# Binding a Suppressor of fused-like domain from Actinoplanes

A histidine on an exposed strand marks the centre of this site on the target, a Suppressor of fused-like domain-containing protein from Actinoplanes. All structures and outcomes here are computed predictions, not laboratory measurements.

Target sequence: MMWDAVTEALGRLYPQSQPWHVSFPPGGADLRAGSVYPADGHWHYVSYGLGSRWGVELTFRLRRGSEVQPPQWPFVLLNRVAGYANGLPERLEEGQWMDVRGPITGFPHTDGADTGLTVLILAVDPQLGERFLQLVGVTAAEANGDADIDDDPLLVTDPSRV

Starting minibinder, 88 residues: MTEEQRELLIEFLREGRSPFGISSLSDDDIERLYDVFKARVDALPEPDEELFDSFLRVDDDGLVIIPPGNPASEALEEAVAEVKREAA

Structure prediction before any mutation:
Amino acid sequence: MMWDAVTEALGRLYPQSQPWHVSFPPGGADLRAGSVYPADGHWHYVSYGLGSRWGVELTFRLRRGSEVQPPQWPFVLLNRVAGYANGLPERLEEGQWMDVRGPITGFPHTDGADTGLTVLILAVDPQLGERFLQLVGVTAAEANGDADIDDDPLLVTDPSRV
Amino acid sequence: MTEEQRELLIEFLREGRSPFGISSLSDDDIERLYDVFKARVDALPEPDEELFDSFLRVDDDGLVIIPPGNPASEALEEAVAEVKREAA
Repeated sequence: MMWDAVTEALGRLYPQSQPWHVSFPPGGADLRAGSVYPADGHWHYVSYGLGSRWGVELTFRLRRGSEVQPPQWPFVLLNRVAGYANGLPERLEEGQWMDVRGPITGFPHTDGADTGLTVLILAVDPQLGERFLQLVGVTAAEANGDADIDDDPLLVTDPSRV
Repeated sequence: MTEEQRELLIEFLREGRSPFGISSLSDDDIERLYDVFKARVDALPEPDEELFDSFLRVDDDGLVIIPPGNPASEALEEAVAEVKREAA
């Protein structure tokens, strides 16, 4: 079952961590569940519900500040991307990008802050492999090649950097 | 734990919606899981509504959230492990 494989992959990566588990409301959401794991310096989010159709799930890594609980807005973001993906004739692939047409955080309609990150790039999750497509928040200038994207081996998104 | 909270938890655990790695469990195994969980929670010192309110939350978007670190959350994780071993 694809769901158990997702949980096993995150459990191998974070064997000493307990995640937050969430369930999305039936009938109104494109994802069924999600989890977020505390990692070193960031929060690592994963989706459940795309794997049976697409063979992939989504991830997102958010820079962690002083907060002890993970923000909830990345689950909203994951669900929006899942809804977009479910409307496509072909699956999402690494190297694609999406203009969110506003802050990736969903400001002001979520608990996320305003940010100049308005574009998502899809990359293979550097620790989970090709069955996991990580969303990476960037600016429009970075997406167009008008500014350099910082080297970060884990591709952590930091909405406060812009 | 209120009846509403119990129903939300059971819904969370059923229908392959659970990230606990229990997708292969039958409905009978899910009922067993709840029974094991309830027995472990009933064994906690002074379980109260504040414990359960922090264990199983619903946010403004309707997400049902089970955070780690709460004694009820730990009891649930232990119950999952026990039932999965029995089912294997």

That histidine is target H21. In the binder's second strand, I66 and V64 pair backbone to backbone with target H21 and S23, while a binder loop reaches target W3, D4 and T7 on a helix. Each design is compared with the reference, the best so far, and its edits carry forward only where stated.

## The loop and the paired strand

Problem: What does G16Y+P68I do to binding?

Solution: It greatly weakens predicted binding. Binder G16 has no steady contact, while P68 rests against target Q18, P19 and W20. The variant cannot be placed reliably, and either loop edit could be responsible.

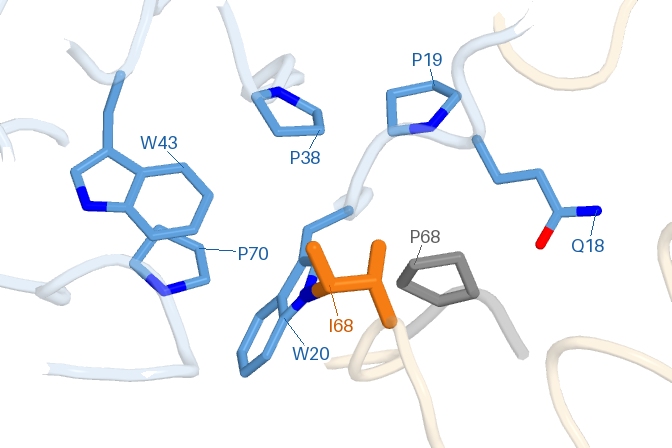
P68I near target Q18, P19 and W20, with the old side chain gray, the new orange and target residues blue. Throughout, dashed lines are the polar contacts of just the one model drawn; the text follows the consensus of the predictions, so the two can differ.

Problem: Is D59Y+L63Y worth making?

Solution: Probably not; binding is predicted to fall. On the binder's strands, D59 grazes target Q72 and L63 lies against target F24. The tyrosines may be too bulky, but no dependable pose emerges to show it.

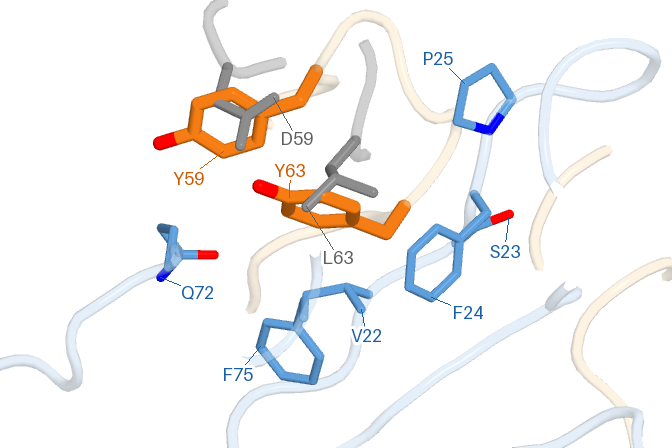
L63Y and D59Y laid onto the earlier pose, near target F24 and Q72.

Problem: Does G16N enhance affinity over the reference?

Solution: Yes, predicted affinity rises. Where glycine has no steady contact, the loop's new asparagine hydrogen-bonds to target S23 and touches target A33. Nearby, binder S18 gains hydrogen bonds to target W3 and T7, suggesting that a small polar side chain helps seat the loop. G16N is kept.

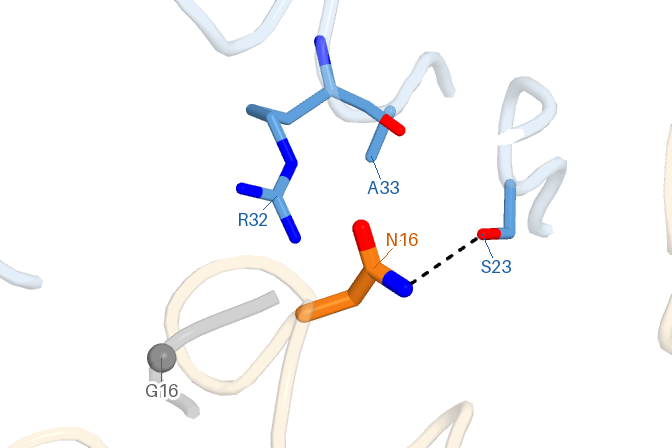
G16N near target S23, R32 and A33, with the old binder laid onto the new pose.

Problem: True or false: P19F+I66D would boost affinity.

Solution: False; predicted affinity drops sharply. Binder P19 nestles against target H21 and Y48, and I66 belongs to the paired strand. The variant has no reliable pose; a reshaped loop or a strand disturbed by aspartate could explain that.

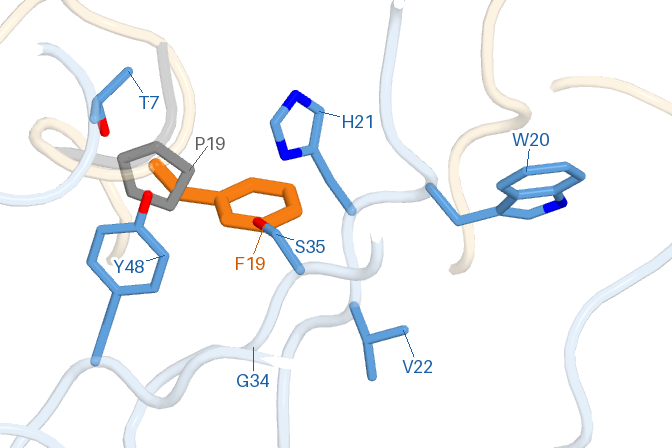
P19F laid onto the earlier pose, near target T7, H21 and Y48.

Problem: Does P67N lose or gain affinity?

Solution: Neither, by prediction. Asparagine keeps this loop position against target W20 and adds a hydrogen bond to it, which may only repay the cost of shedding water.

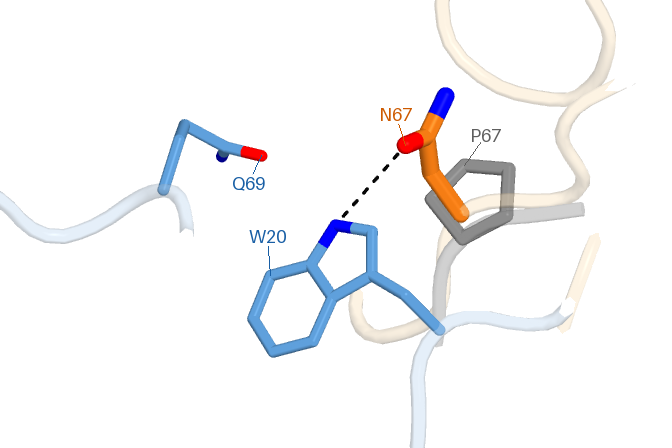
P67N beside target W20 and Q69.

Problem: What does N16H+S23D do to binding?

Solution: It severely weakens modelled binding. Both edits replace hydrogen-bonding loop residues: binder N16 bonds to target S23, and binder S23 to target D4. Aspartate might repel D4, but the pose is uncertain and neither edit is tested alone.

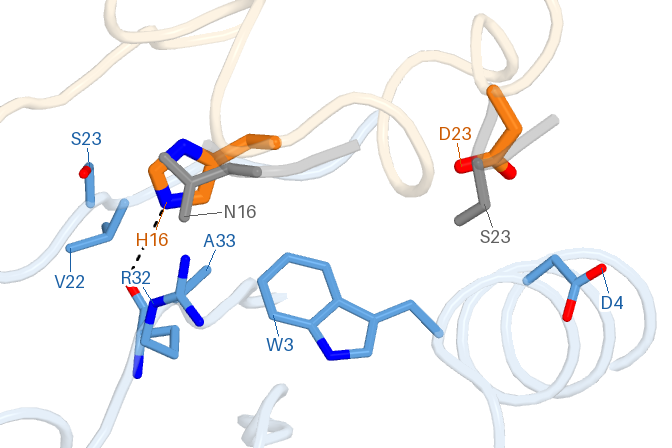
N16H and S23D near target W3, D4, S23 and A33.

Problem: Is G69N worth making?

Solution: Probably, yes; a gain in binding is predicted. Neither residue at this loop position touches the target steadily, so any effect seems indirect. Elsewhere, binder S18 gains hydrogen bonds to target D4 and contact with target W3, while some other contacts lapse. G69N is kept.

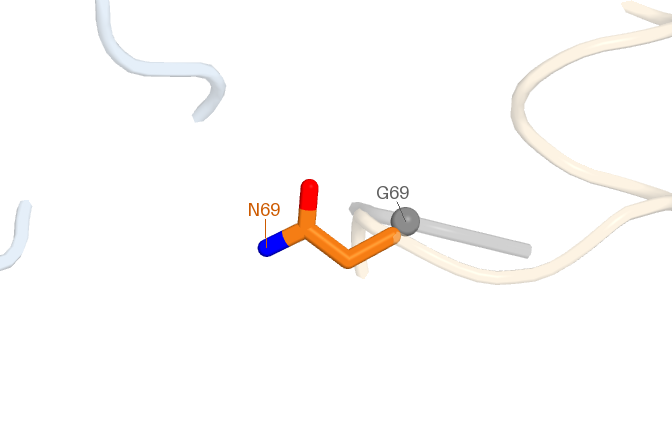
G69N, with no target residue close enough to draw.

## The rim of the site

Problem: Does D59E+E77L enhance affinity over the reference?

Solution: Yes, computed affinity improves. Longer than aspartate, binder E59 reaches target Q72 to pack and hydrogen-bond, and binder I65 gains contact with target W20. Helix position 77 meets target Q18 before and after. Both edits are kept, though neither can claim the credit alone.

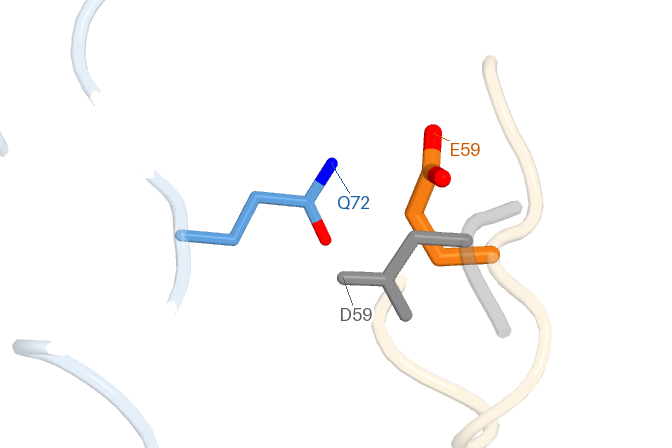
D59E beside target Q72.

Problem: True or false: E15M+L77R would boost affinity.

Solution: True; predicted affinity goes up. Binder position 15, in the first helix, trades a salt bridge with target R32 for glancing contact with target W3 and R32, while R77 still meets target Q18. These contacts do not explain the gain. Both edits are kept.

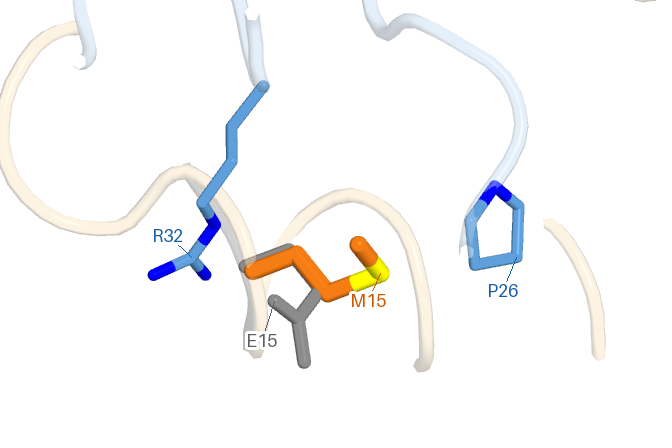
E15M near target P26 and R32.

Problem: Does F12L lose or gain affinity?

Solution: Neither; predicted affinity holds steady. Binder F12 covers target H21, V22 and S23, whereas leucine only brushes S23. The ring's broad contact appears dispensable.

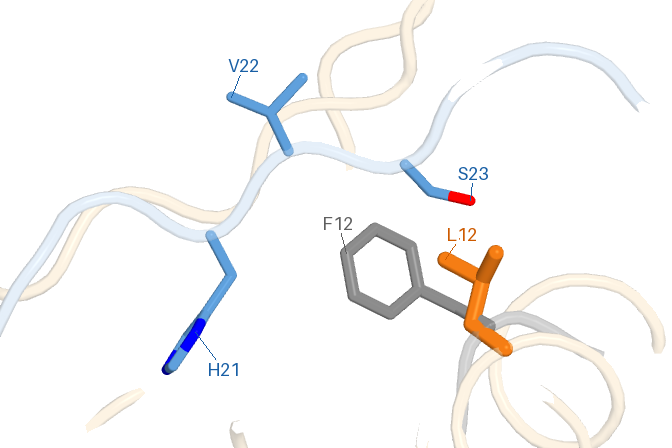
F12L beside target H21, V22 and S23.

Problem: What does R57T do to binding?

Solution: Nothing notable is predicted. The shorter threonine, on the binder's first strand, loses arginine's hydrogen bond to target Q69, suggesting that this bond contributes little.

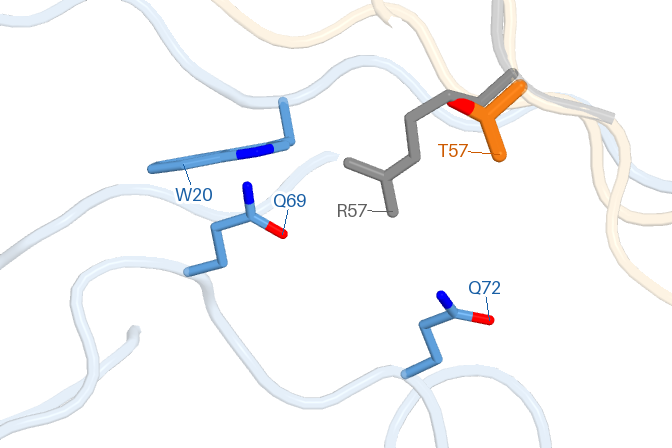
R57T near target W20, Q69 and Q72.

Problem: Is N16M+G62Q worth making?

Solution: Probably not; binding is predicted to fall steeply. Methionine leans on target H21 and A33 but forfeits the hydrogen bond to target S23, while binder Q62 settles against target P25. The lost bond may matter, as may losing glycine's flexibility in the second strand.

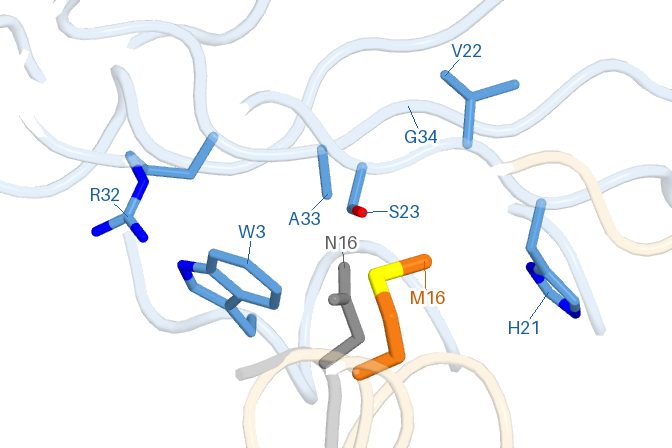
N16M near target H21, S23 and A33.

Problem: Does E59N enhance affinity over the reference?

Solution: No, predicted affinity is diminished. In this reference binder E59 simply rests against target Q72; asparagine does too, and adds a hydrogen bond. Binder I65 loses target W20, but that also happens in designs that hold steady. The contacts leave the decline unexplained, though the missing negative charge may contribute.

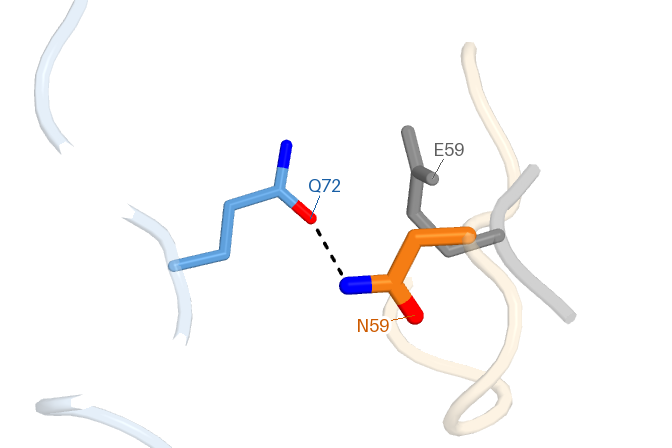
E59N beside target Q72.

## Around the central histidine

Problem: True or false: F20L+I65N would boost affinity.

Solution: False; predicted affinity falls a long way. Leucine still meets target H21, but binder position 65 goes from touching target W20, V22 and Q72 to V22 alone, and binder E59 loses Q72. Asparagine probably suits this largely hydrophobic patch poorly, although F20L may share the blame.

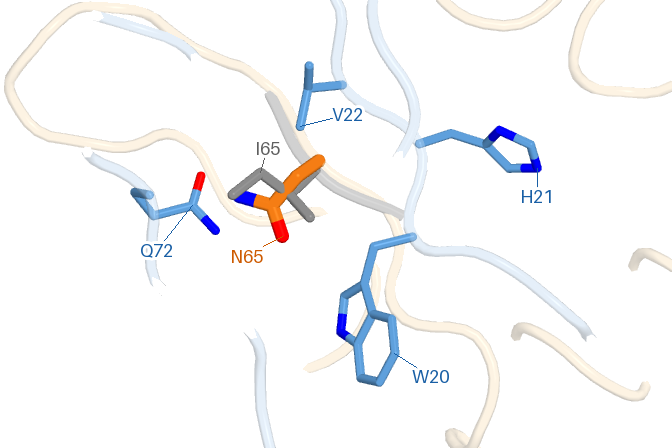
I65N near target W20, V22 and Q72.

Problem: Does E59D+D61N lose or gain affinity?

Solution: Neither, by prediction. Binder D59 only skims target Q72, and loop position 61 remains marginal to target P25 and V76. Charge may matter more than reach at 59, though the second edit clouds that inference.

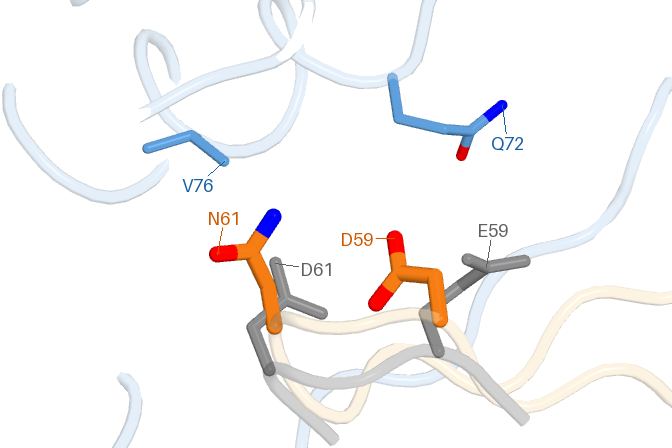
D61N and E59D near target Q72 and V76.

Problem: What does F20W do to binding?

Solution: It weakens predicted binding. Either ring lies against target H21, so the contacts offer no explanation. The larger tryptophan may fit the binder loop less comfortably.

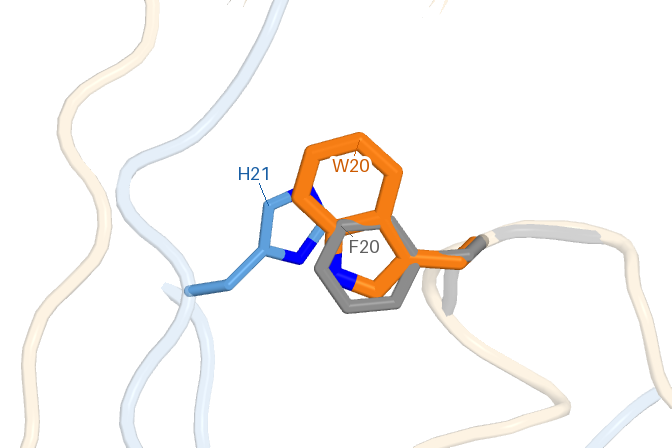
F20W beside target H21.

Problem: Is F12Y+S23E worth making?

Solution: Probably not; a large loss of binding is predicted. Binder E23 puts a negative charge beside target D4, where serine offers a hydrogen bond, and tyrosine retains only target S23 among F12's partners. Binder S18 also loses its bonds to D4, and N16 its bond to target S23. Repulsion plausibly unseats the loop, but the edits are not separated.

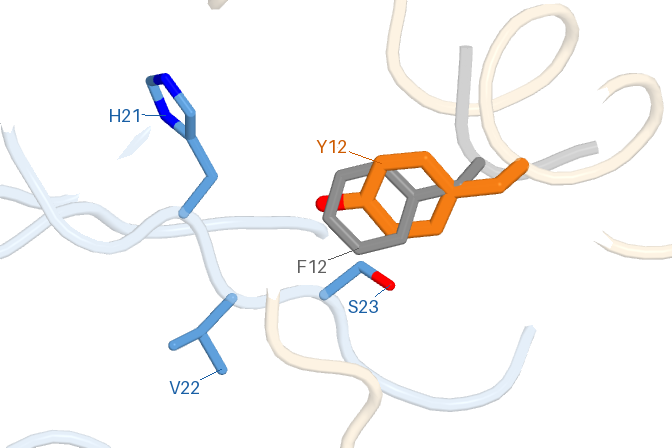
F12Y beside target H21, V22 and S23.

Problem: Does M15R+F20S enhance affinity over the reference?

Solution: No, computed affinity is greatly diminished. Unlike the lightly touching methionine, binder R15 bonds to the backbone of target F24 and meets target P26, but it sits near the like-charged target R32. Serine gives up binder F20's contact with target H21. Either change could be costly.

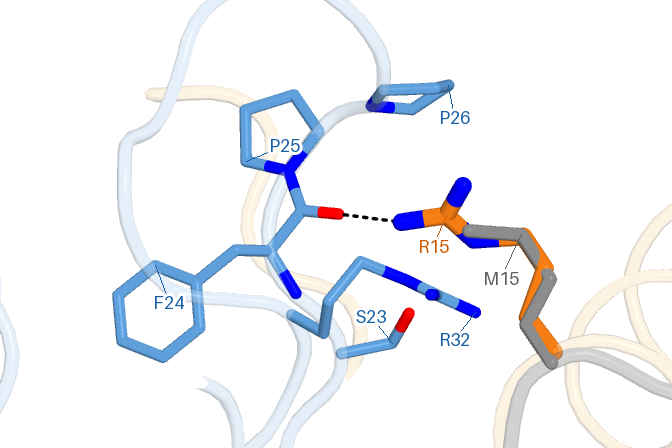
M15R near target F24, P26 and R32.

## The whole interface

The best design is the reference established by E15M+L77R. It differs from the start by E15M+G16N+D59E+G69N+E77R and is predicted to bind far better, with a confidently modelled interface.

Final sequence: MTEEQRELLIEFLRMNRSPFGISSLSDDDIERLYDVFKARVDALPEPDEELFDSFLRVEDDGLVIIPPNNPASEALREAVAEVKREAA

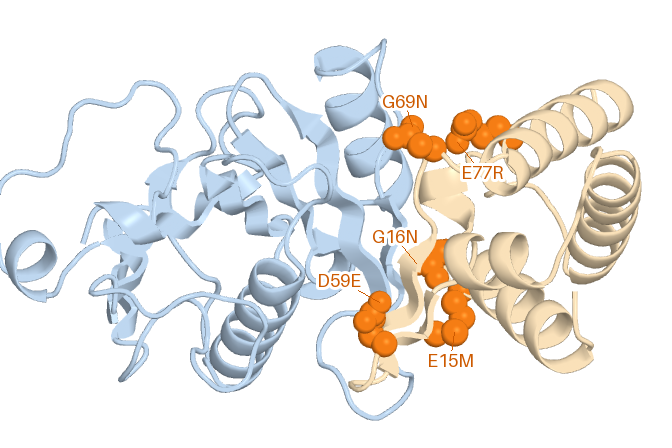
The final complex, with the target pale blue, the binder pale orange and side chains that differ from the start as orange spheres.

The predictions favor a binder that pairs its backbone with target H21 and S23 through positions 66 and 64. Around that pairing, nonpolar L63, I65 and P68 cover target F24, V22 and W20. In the binder loop, they favor asparagine at 16 for target S23, serines at 18 and 23 for target D4, proline at 19 against target W3 and Y48, and phenylalanine at 20 against target H21. Single edits support N16, F20 and the non-contacting N69, and suggest an acidic residue at 59. The other preferences, including M15 and R77, rest on contacts or paired edits.

Binder positions 12, 57 and 67 each tolerate the substitution tested alone. The predictions disfavor tryptophan at 20 and asparagine at 59 and, less certainly, a negative charge beside target D4, a positive charge beside target R32 or a polar side chain at binder position 65. An added hydrogen bond is not by itself enough to improve predicted binding.